# Reading a minibinder's interface with CheW

The starting design is a helical minibinder of 93 residues, set against the chemotaxis protein CheW from Comamonas. Every structure and binding effect here comes from computation, not measurement.

Target: MALTPATEPAPLHLLFNLGADRYALPASVVRKIMPLQRLKHVPEAPAWVAGLLSYHGEIIPVLDLCQRVFGQKARHSINTRMVLLHYSSTQSLGLILEKANQVMRLPSPAQQPTGLDAGGAYLGAVQAQGLGDMIQHISIEGLLPPDMVQLLFPPQGKLA

Starting design: NEISEIEKYLFKKMDRVGAGFLYLYFTADDEEELEKKMRKVFKKFSKEELKFLLEYFENELENAKNSGENKQFAEIYEKFIKFLKEYIKELEQ

A model of the two together, with the target as the first chain:
């Protein structure tokens, strides 16, 4: 019997924790999931910028979202990962995410509202997932303010 | 209805397995490690289940190609299909 889906399946997401709560980002933007790495400090950046990663000749800025959202660094446990994302067609961005251990399909409950004001632009819809579980969607587009884009992605793309 | 329930079960099972292979893809250091880990999982399936998994990967590849925005997934599923076809061929020898 042939496997034939009746409708387009719900999009895939990477699940993770910030603090005690469960979050999701689209798996389509994930580039790599790896163990935590040593990072070069960026002295002029906010505390939630964890540092710079050297990865295959590319310098990738890395954020600690737990620090940004809750003011506390992500816990360094066996399940805490450095997740590299395709931030744009030419730029990668790393995130330090706790319990980044599962890919699953979630309905797309909204057009990832970017309408949350100040500091919350990247926080999208909240989705209930049966039995009272709540998953907060995160939009990649709003993760970096423009001044941080300039600081973290300098226009030096001609070096090679 | 009973046929529909069996189809739903098989599809749901392969979807969970497929998500697991994507996680292996994102976490593997290189293609050799990915292939080795996938083969360990393939060994847990019957030949019939592996053929069903192949159909699942082929459907997902077509979905990714038609989406336009999931171009990354197309390359991933092509790689999965290659490894699975090679494994199935070895079983038939």
């Amino acid at each position: 019997m042939a496997l034939t889906p009746a409708t387009e399946p719900a999009p895939l997401h990477l699940l993770f924790n910030l603090g005690a709560d469960r979050y999701a980002l689209p798996a389509s933007v994930v580039r790599k999931i790896m163990p935590l790495q040593r990072l070069k400090h960026v002295p002029e950046a906010p505390a939630w910028v964890a540092g710079l990663l050297s990865y295959h000749g590319e310098i990738i800025p890395v954020l600690d979202l737990c620090q940004r959202v809750f003011g506390q660094k992500a816990r360094h446990s066996i399940n805490t990962r450095m997740v590299l994302l395709h931030y744009s067609s030419t730029q990668s961005l790393g995130l330090i995410l706790e319990k980044a251990n599962q890919v699953m399909r979630l309905p797309s409950p909204a057009q990832q509202p970017t309408g949350l004001d100040a500091g919350g632009a990247y926080l999208g819809a909240v989705q209930a997932q049966g039995l009272g579980d709540m998953i907060q969607h995160i939009s990649i587009e709003g993760l970096l303010p423009p001044d941080m884009v300039q600081l973290l992605f300098p226009p030096q793309g001609k070096l090679a | 209805n009973e046929i529909s329930e069996i189809e739903k079960y098989l599809f749901k099972k392969m979807d969970r397995v497929g998500a697991g292979f994507l996680y292996l893809y994102f976490t593997a250091d290189d293609e050799e490690e990915l292939e080795k880990k996938m083969r360990k999982v393939f060994k847990k399936f019957s030949k019939e289940e592996l053929k069903f998994l192949l159909e699942y990967f082929e459907n997902e590849l077509e979905n990714a190609k038609n989406s336009g925005e999931n171009k990354q997934f197309a390359e991933i599923y092509e790689k999965f299909i290659k490894f699975l076809k090679e494994y199935i061929k070895e079983l038939e020898q």

The binder's first helix lies across CheW's strands. Its Ala19, Leu22, Tyr23, Phe26 and Thr27 cover a hydrophobic patch formed by the target's Leu12, Val30, Ile33 and Val103. At one end, the binder's Asp15, Tyr56 and Glu60 gather around CheW's Arg105. At the other, the backbones of binder Phe26 and Ala28 hydrogen-bond to target Ile33 and Lys32. From helix 4, binder Phe73 rests against CheW's Ala27 and Ser28.

Substitutions always refer to the binder. Each mutant is built on and compared with the baseline, the best design up to that point.

## 1. Positions 26 and 60

What happens with F26Y and E60D together?

Result: The pair is predicted to diminish binding sharply, and no reliable pose emerges. Phe26 had nestled against CheW's Val30 and Ile33, while Glu60 formed a salt bridge with its Arg105. Tyrosine may bring a hydroxyl into greasy surroundings, and aspartate has a shorter reach, but their effects cannot be separated here.

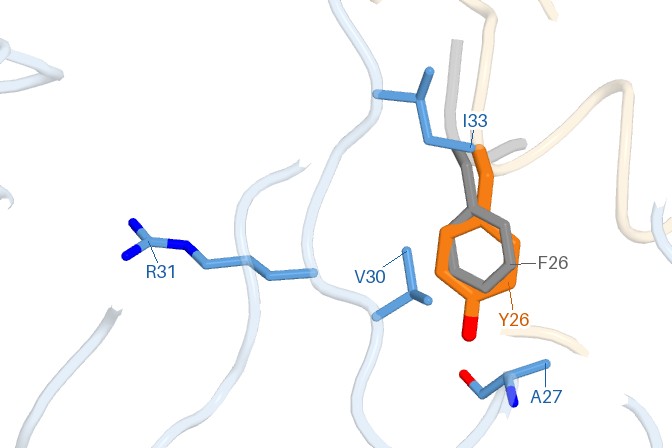
F26Y, overlaid on the baseline pose near CheW's Val30 and Ile33, with the old side chain gray, the new one orange and target residues blue. Throughout, dashed lines are the polar contacts of just the one model drawn; some don't hold up in repeat predictions, and the text doesn't count them.

## 2. Positions 7 and 59

How does the binder respond to E7P and N59D?

Result: Predicted binding is essentially unchanged. Neither glutamate nor proline at position 7 keeps a steady hold on the target. Asn59 only grazed CheW's Leu3 and Pro5, so losing that touch probably costs little.

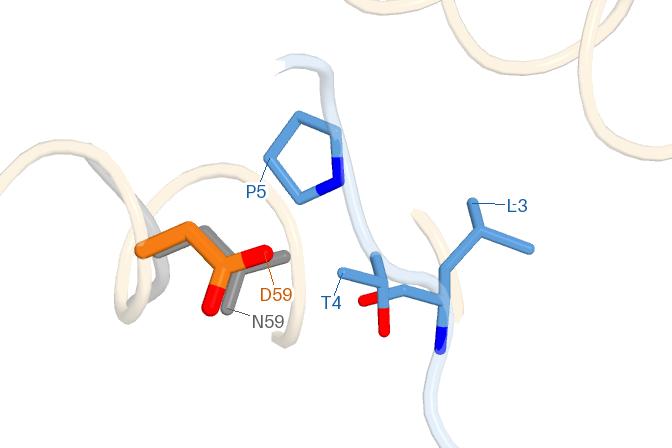
N59D beside CheW's Leu3, Thr4 and Pro5.

## 3. Position 22

What does L22V do in helix 1?

Result: It is predicted to boost binding, and becomes the baseline. Valine keeps leucine's contact with CheW's Leu12, and the neighboring binder residue Tyr23 now reaches the target's Leu14. A smaller hydrophobic side chain may let the helix settle more snugly against the strands.

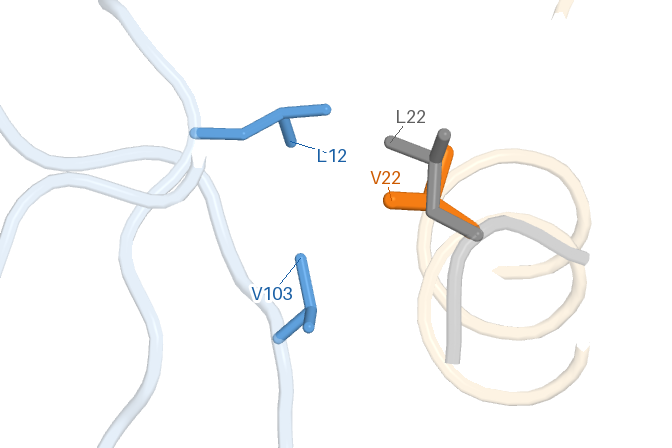
L22V with CheW's Leu12 and Val103.

## 4. Positions 26, 67 and 72

What follows from combining F26T, S67N and Q72I?

Result: This mutant is predicted to diminish binding severely, leaving its placement uncertain. Threonine offers much less surface than Phe26 did to CheW's Val30 and Ile33. Isoleucine cannot make the hydrogen bonds that Gln72, in helix 4, forms with the target's His86 and Val30 backbone. Ser67 had no stable contact, so the other two are the likelier causes.

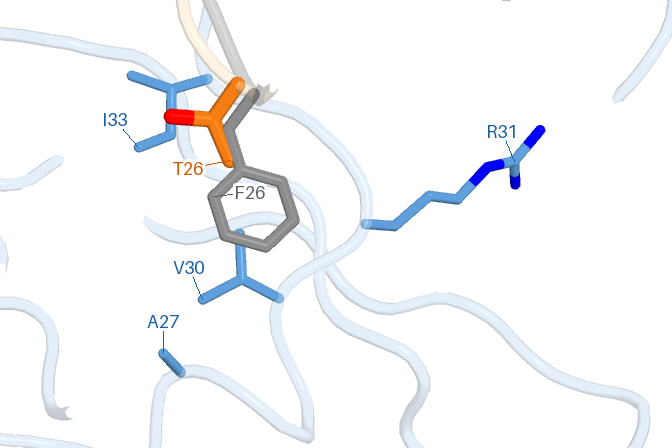
F26T, superimposed on the baseline pose near CheW's Val30 and Ile33.

## 5. Position 72

How does Q72M fare alone?

Result: Computed binding stays about level, so the baseline stands. Methionine gives up the hydrogen bonds to CheW's Val30 and His86 and leans on its Ser28 instead. Meanwhile, binder Glu55 gains a hydrogen bond to the target's Ala2 backbone. Glutamine's bonds appear replaceable, at least by a flexible side chain of similar size.

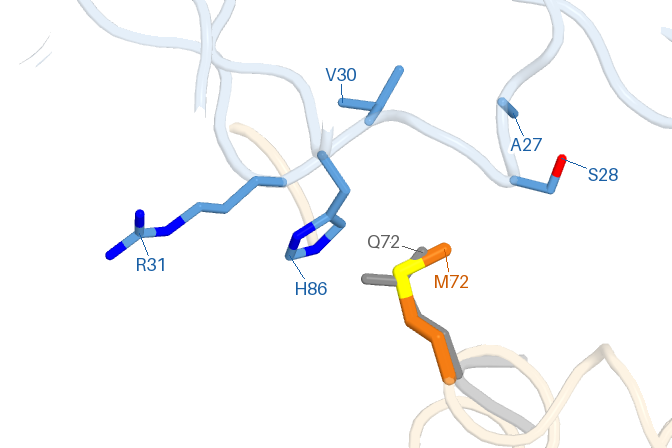
Q72M near CheW's Ser28, Val30 and His86.

## 6. Positions 15, 22 and 77

What is the effect of D15E, V22S and Y77E?

Result: The trio is predicted to diminish binding greatly, with no dependable pose. Asp15 had paired with CheW's Arg105, Val22 had met its Leu12, and Tyr77 had brushed both. Serine and glutamate put polar groups near that hydrophobic leucine, a plausible cost, though lengthening the acid at position 15 could also matter.

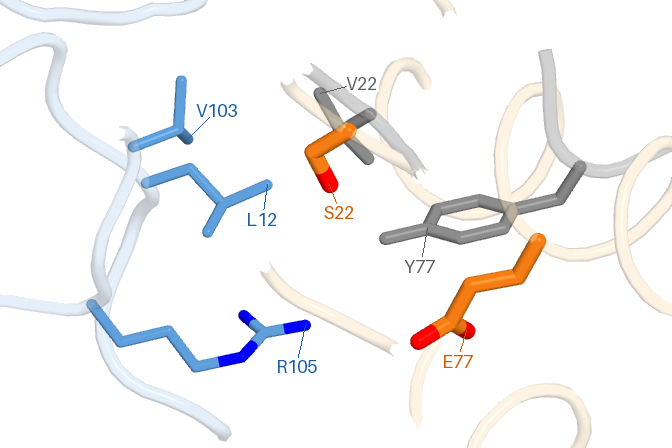
V22S and Y77E around CheW's Leu12, Val103 and Arg105.

## 7. Position 23

Where does Y23Q leave the interface?

Result: The substitution is predicted to diminish binding. Tyr23 spanned CheW's Leu14, Ile33, Asn101 and Val103 and hydrogen-bonded to its Ala100 backbone. Glutamine retains the Val103 contact and bonds to the Asn101 backbone, but loses Leu14 and Ile33. A substitute hydrogen bond apparently cannot repay the ring's hydrophobic coverage.

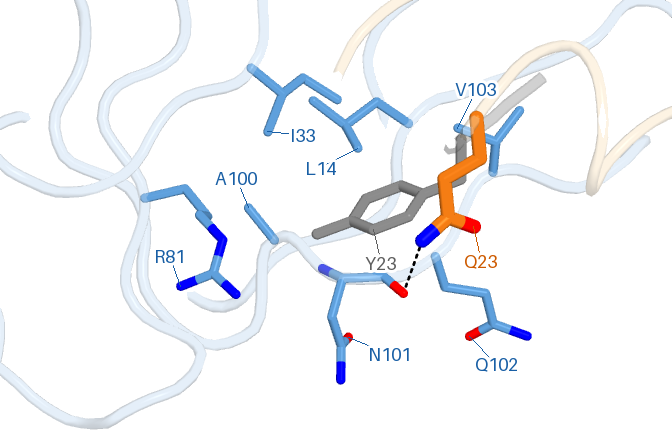
Y23Q among CheW's Leu14, Ile33, Ala100, Asn101 and Val103.

## 8. Positions 60 and 72

What comes of pairing E60D with Q72F?

Result: Together they are predicted to diminish binding. Asp60 preserves the salt bridge to CheW's Arg105, although binder Asp15 fits less closely against that arginine. Phe72 loses glutamine's hydrogen bonds and only skims the target's Ser28. Unlike methionine, the rigid ring seems to find little in return, but either substitution could contribute.

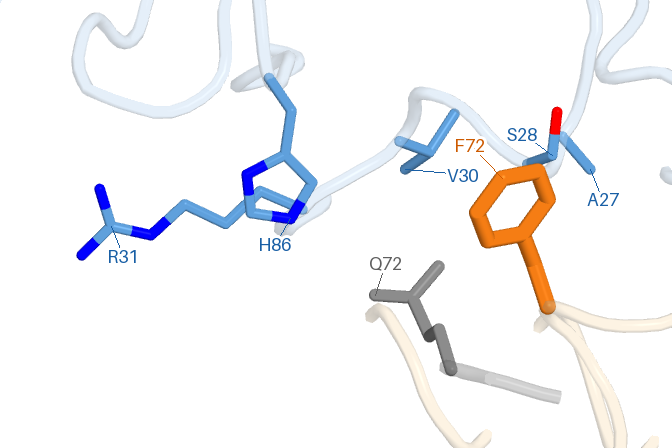
Q72F near CheW's Ser28, Val30 and His86.

## 9. Position 11

What does F11I change?

Result: It makes no clear difference to predicted binding and is not kept. Phe11 had no lasting target contact, whereas isoleucine meets CheW's Leu3. That residue lies near the start of the target chain, which may be too mobile to offer much grip.

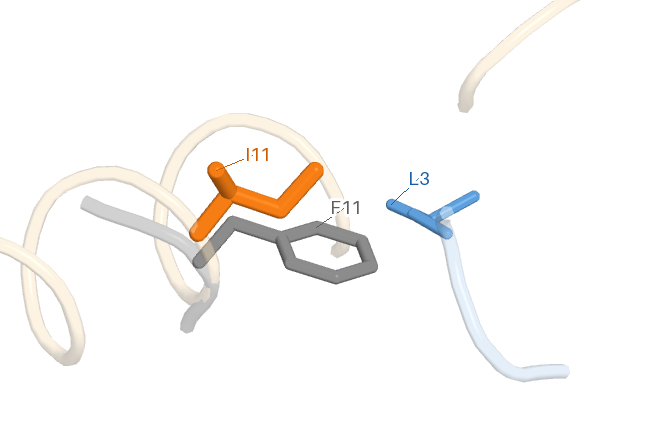
F11I next to CheW's Leu3.

## 10. Positions 23 and 72

How do Y23Q and Q72F behave together?

Result: The combination is predicted to diminish binding substantially. Gln23 again loses CheW's Leu14 and Ile33, while Phe72 lies against its His86 without glutamine's hydrogen bonds. The drop exceeds that of Y23Q alone, suggesting that phenylalanine at position 72 carries a cost of its own.

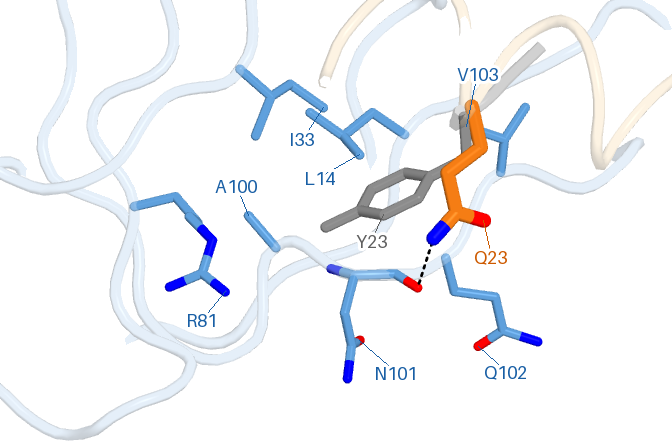
Y23Q with CheW's Leu14, Ile33, Asn101 and Val103.

## 11. Positions 52 and 69

What do F52L and E69K bring?

Result: They are predicted to boost binding, and both join the baseline. Leu52, in helix 3, lightly touches CheW's Met1 and Leu3, where phenylalanine had no steady contact. Loop position 69 has no consistent target partner with either charge. These contacts do not explain the gain.

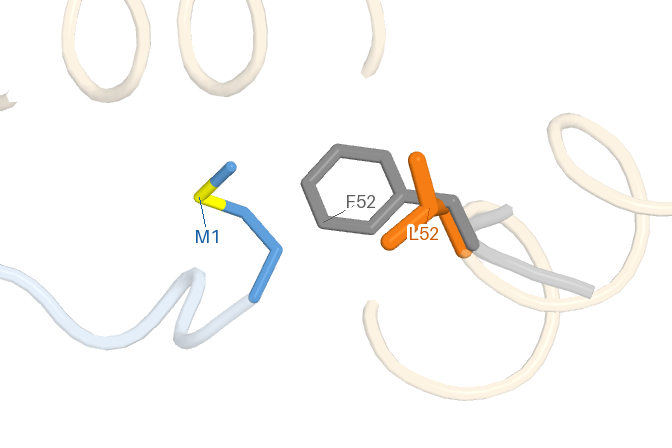
F52L near CheW's Met1.

## 12. Positions 19, 29 and 52

How does a mutant carrying A19Y, D29E and L52N compare?

Result: It is predicted to diminish binding steeply. Ala19 touched only CheW's Val103, while tyrosine also reaches its Leu12, Met104 and Arg105. Yet binder Tyr23 loses the target's Leu14, hinting that the added bulk props the helix away. Positions 29 and 52 keep their faint contacts, with CheW's Lys32 and first residues respectively, though a polar Asn52 might unsettle the binder's fold.

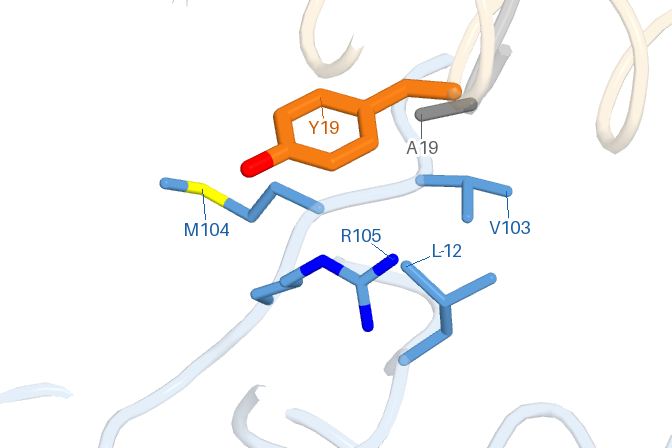
A19Y facing CheW's Leu12, Val103, Met104 and Arg105.

## 13. Positions 19, 63 and 77

What happens under A19L, N63H and Y77I?

Result: This set is predicted to diminish binding. Leu19 trades CheW's Val103 for its Leu12 and Arg105, and binder Val22 picks up Val103. His63 moves from asparagine's light touch on target Pro9 to Pro5, Ile77 loses tyrosine's glancing contact with Leu12, and binder Asn59 bonds to the target's Leu3 backbone. Crowding at position 19 is one possible explanation.

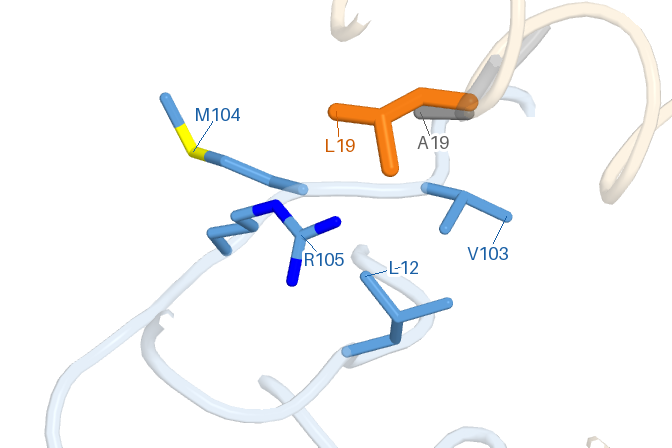
A19L with CheW's Leu12, Val103 and Arg105.

## 14. Positions 10, 26 and 70

What is the outcome of L10Y, F26M and N70W?

Result: The three are predicted to diminish binding heavily. Met26 keeps phenylalanine's contacts and adds CheW's Ala27, and Tyr10, like leucine, meets its Met1. Trp70 presses on the target's Pro11 and Ser28, where asparagine only grazed Ser28. Nearby, binder Gln72 loses its hydrogen bonds and Phe73 loses a contact with CheW's Leu12, so the tryptophan may be displacing helix 4.

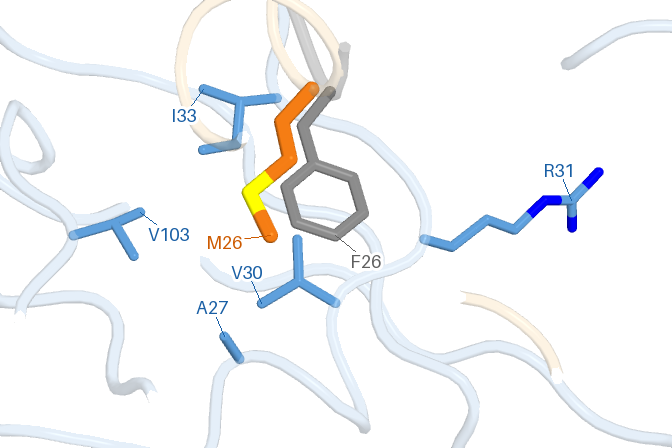
F26M beside CheW's Ala27, Val30 and Ile33.

## 15. Positions 7, 15 and 26

How do E7A, D15F and F26W play out?

Result: They are predicted to diminish binding by a wide margin. Phe15 still touches CheW's Arg105 but cannot form a salt bridge, and Ala7 lets go of its Met1. Trp26 extends to the target's Leu14, Ala27 and Val103, while binder Tyr23 loses Leu14 and Gln72 loses its hydrogen bonds. Both the missing charge and an oversized ring are plausible causes.

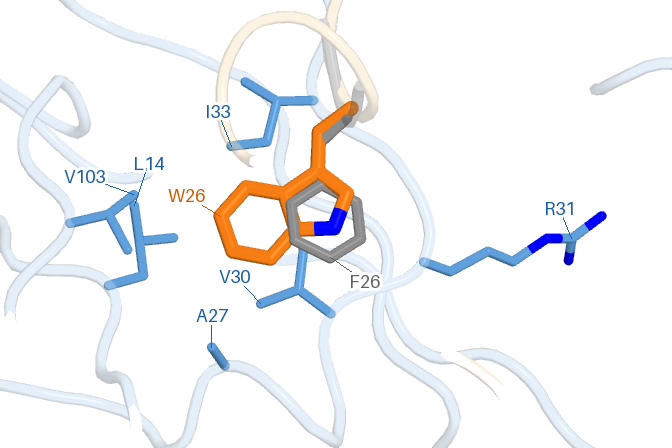
F26W amid CheW's Leu14, Ala27, Val30, Ile33 and Val103.

## 16. Positions 19, 55 and 73

What do A19H, E55Q and F73Y do in combination?

Result: This mutant is predicted to diminish binding strongly. His19 spreads over CheW's Leu12, Val103, Met104 and Arg105, bonding to the Val103 backbone, while Gln55 stays peripheral. Tyr73 bonds to the target's Ser28 backbone but loses phenylalanine's contacts with Leu12 and Ala27. Binder Asp29 gains a salt bridge to CheW's Lys32, and Gln72 loses its bond to Val30. The new polar interactions seem not to offset a disturbed hydrophobic fit.

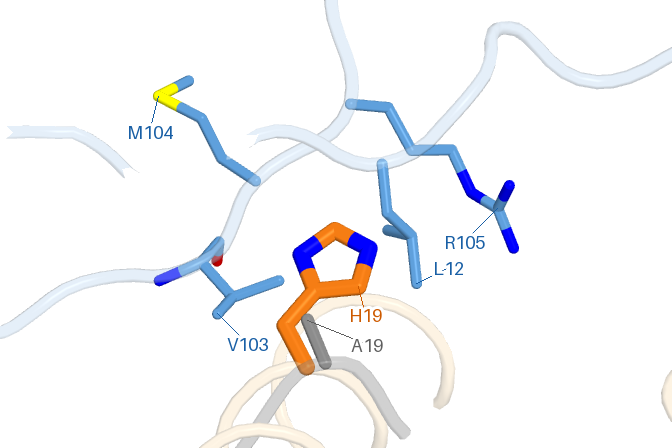
A19H against CheW's Leu12, Val103, Met104 and Arg105.

## 17. Positions 3, 11 and 27

Where do I3Q, F11I and T27S take the design?

Result: They are predicted to boost binding, and all enter the baseline. Ser27 maintains threonine's contact with CheW's Ile33, and binder Phe26 now also meets its Arg31. Position 3 has no regular target contact before or after, and position 11 loses one with CheW's Pro5. Dropping threonine's methyl may ease the helix end closer, but no mutant tests that alone.

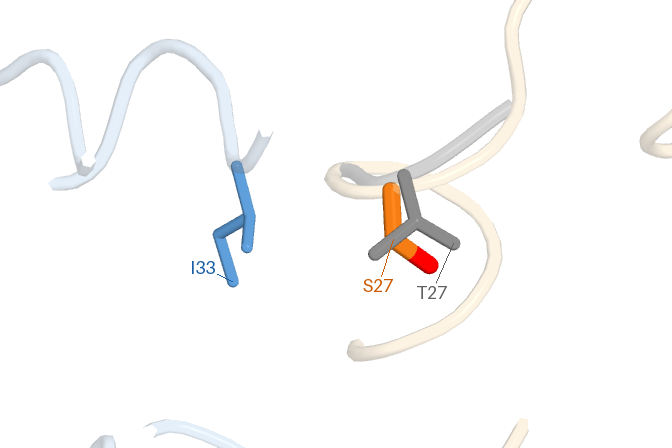
T27S next to CheW's Ile33.

## What CheW wants from a binder

The best design carries I3Q, F11I, L22V, T27S, F52L and E69K, and is predicted to bind far better than the starting design.

Final design: NEQSEIEKYLIKKMDRVGAGFVYLYFSADDEEELEKKMRKVFKKFSKEELKLLLEYFENELENAKNSGKNKQFAEIYEKFIKFLKEYIKELEQ

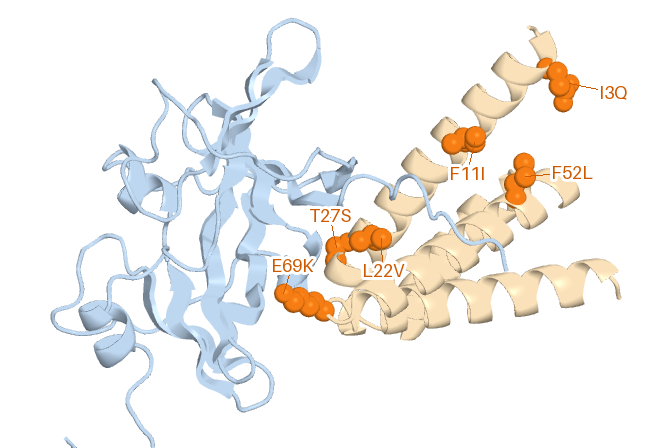
The final complex, with CheW pale blue, the binder pale orange and side chains that differ from the start as orange spheres.

The predictions favor a first helix that fits closely over CheW's hydrophobic strands, pairing large rings with compact neighbors. Binder Tyr23 covers the target's Leu14, Ile33 and Val103 and bonds to its Ala100 backbone, while Phe26 sits against Val30 and Ile33. Around them, the preferred binder residues are alanine at 19, valine at 22 and, less certainly, serine at 27.

At the edges, the predictions favor keeping the acidic Asp15 and Glu60, along with Tyr56, around CheW's Arg105, and the backbone hydrogen bonds to its Lys32 and Ile33. In helix 4, Phe73 supplies hydrophobic contact with the target's Leu12 and Ala27, and position 72 accepts glutamine or methionine.

The changes to avoid are glutamine at 23, phenylalanine at 72 and, probably, added bulk at 19 or a replacement for Phe26. Those last two were only tried alongside other substitutions, but every such mutant lost predicted binding, even when the new side chain touched more of CheW.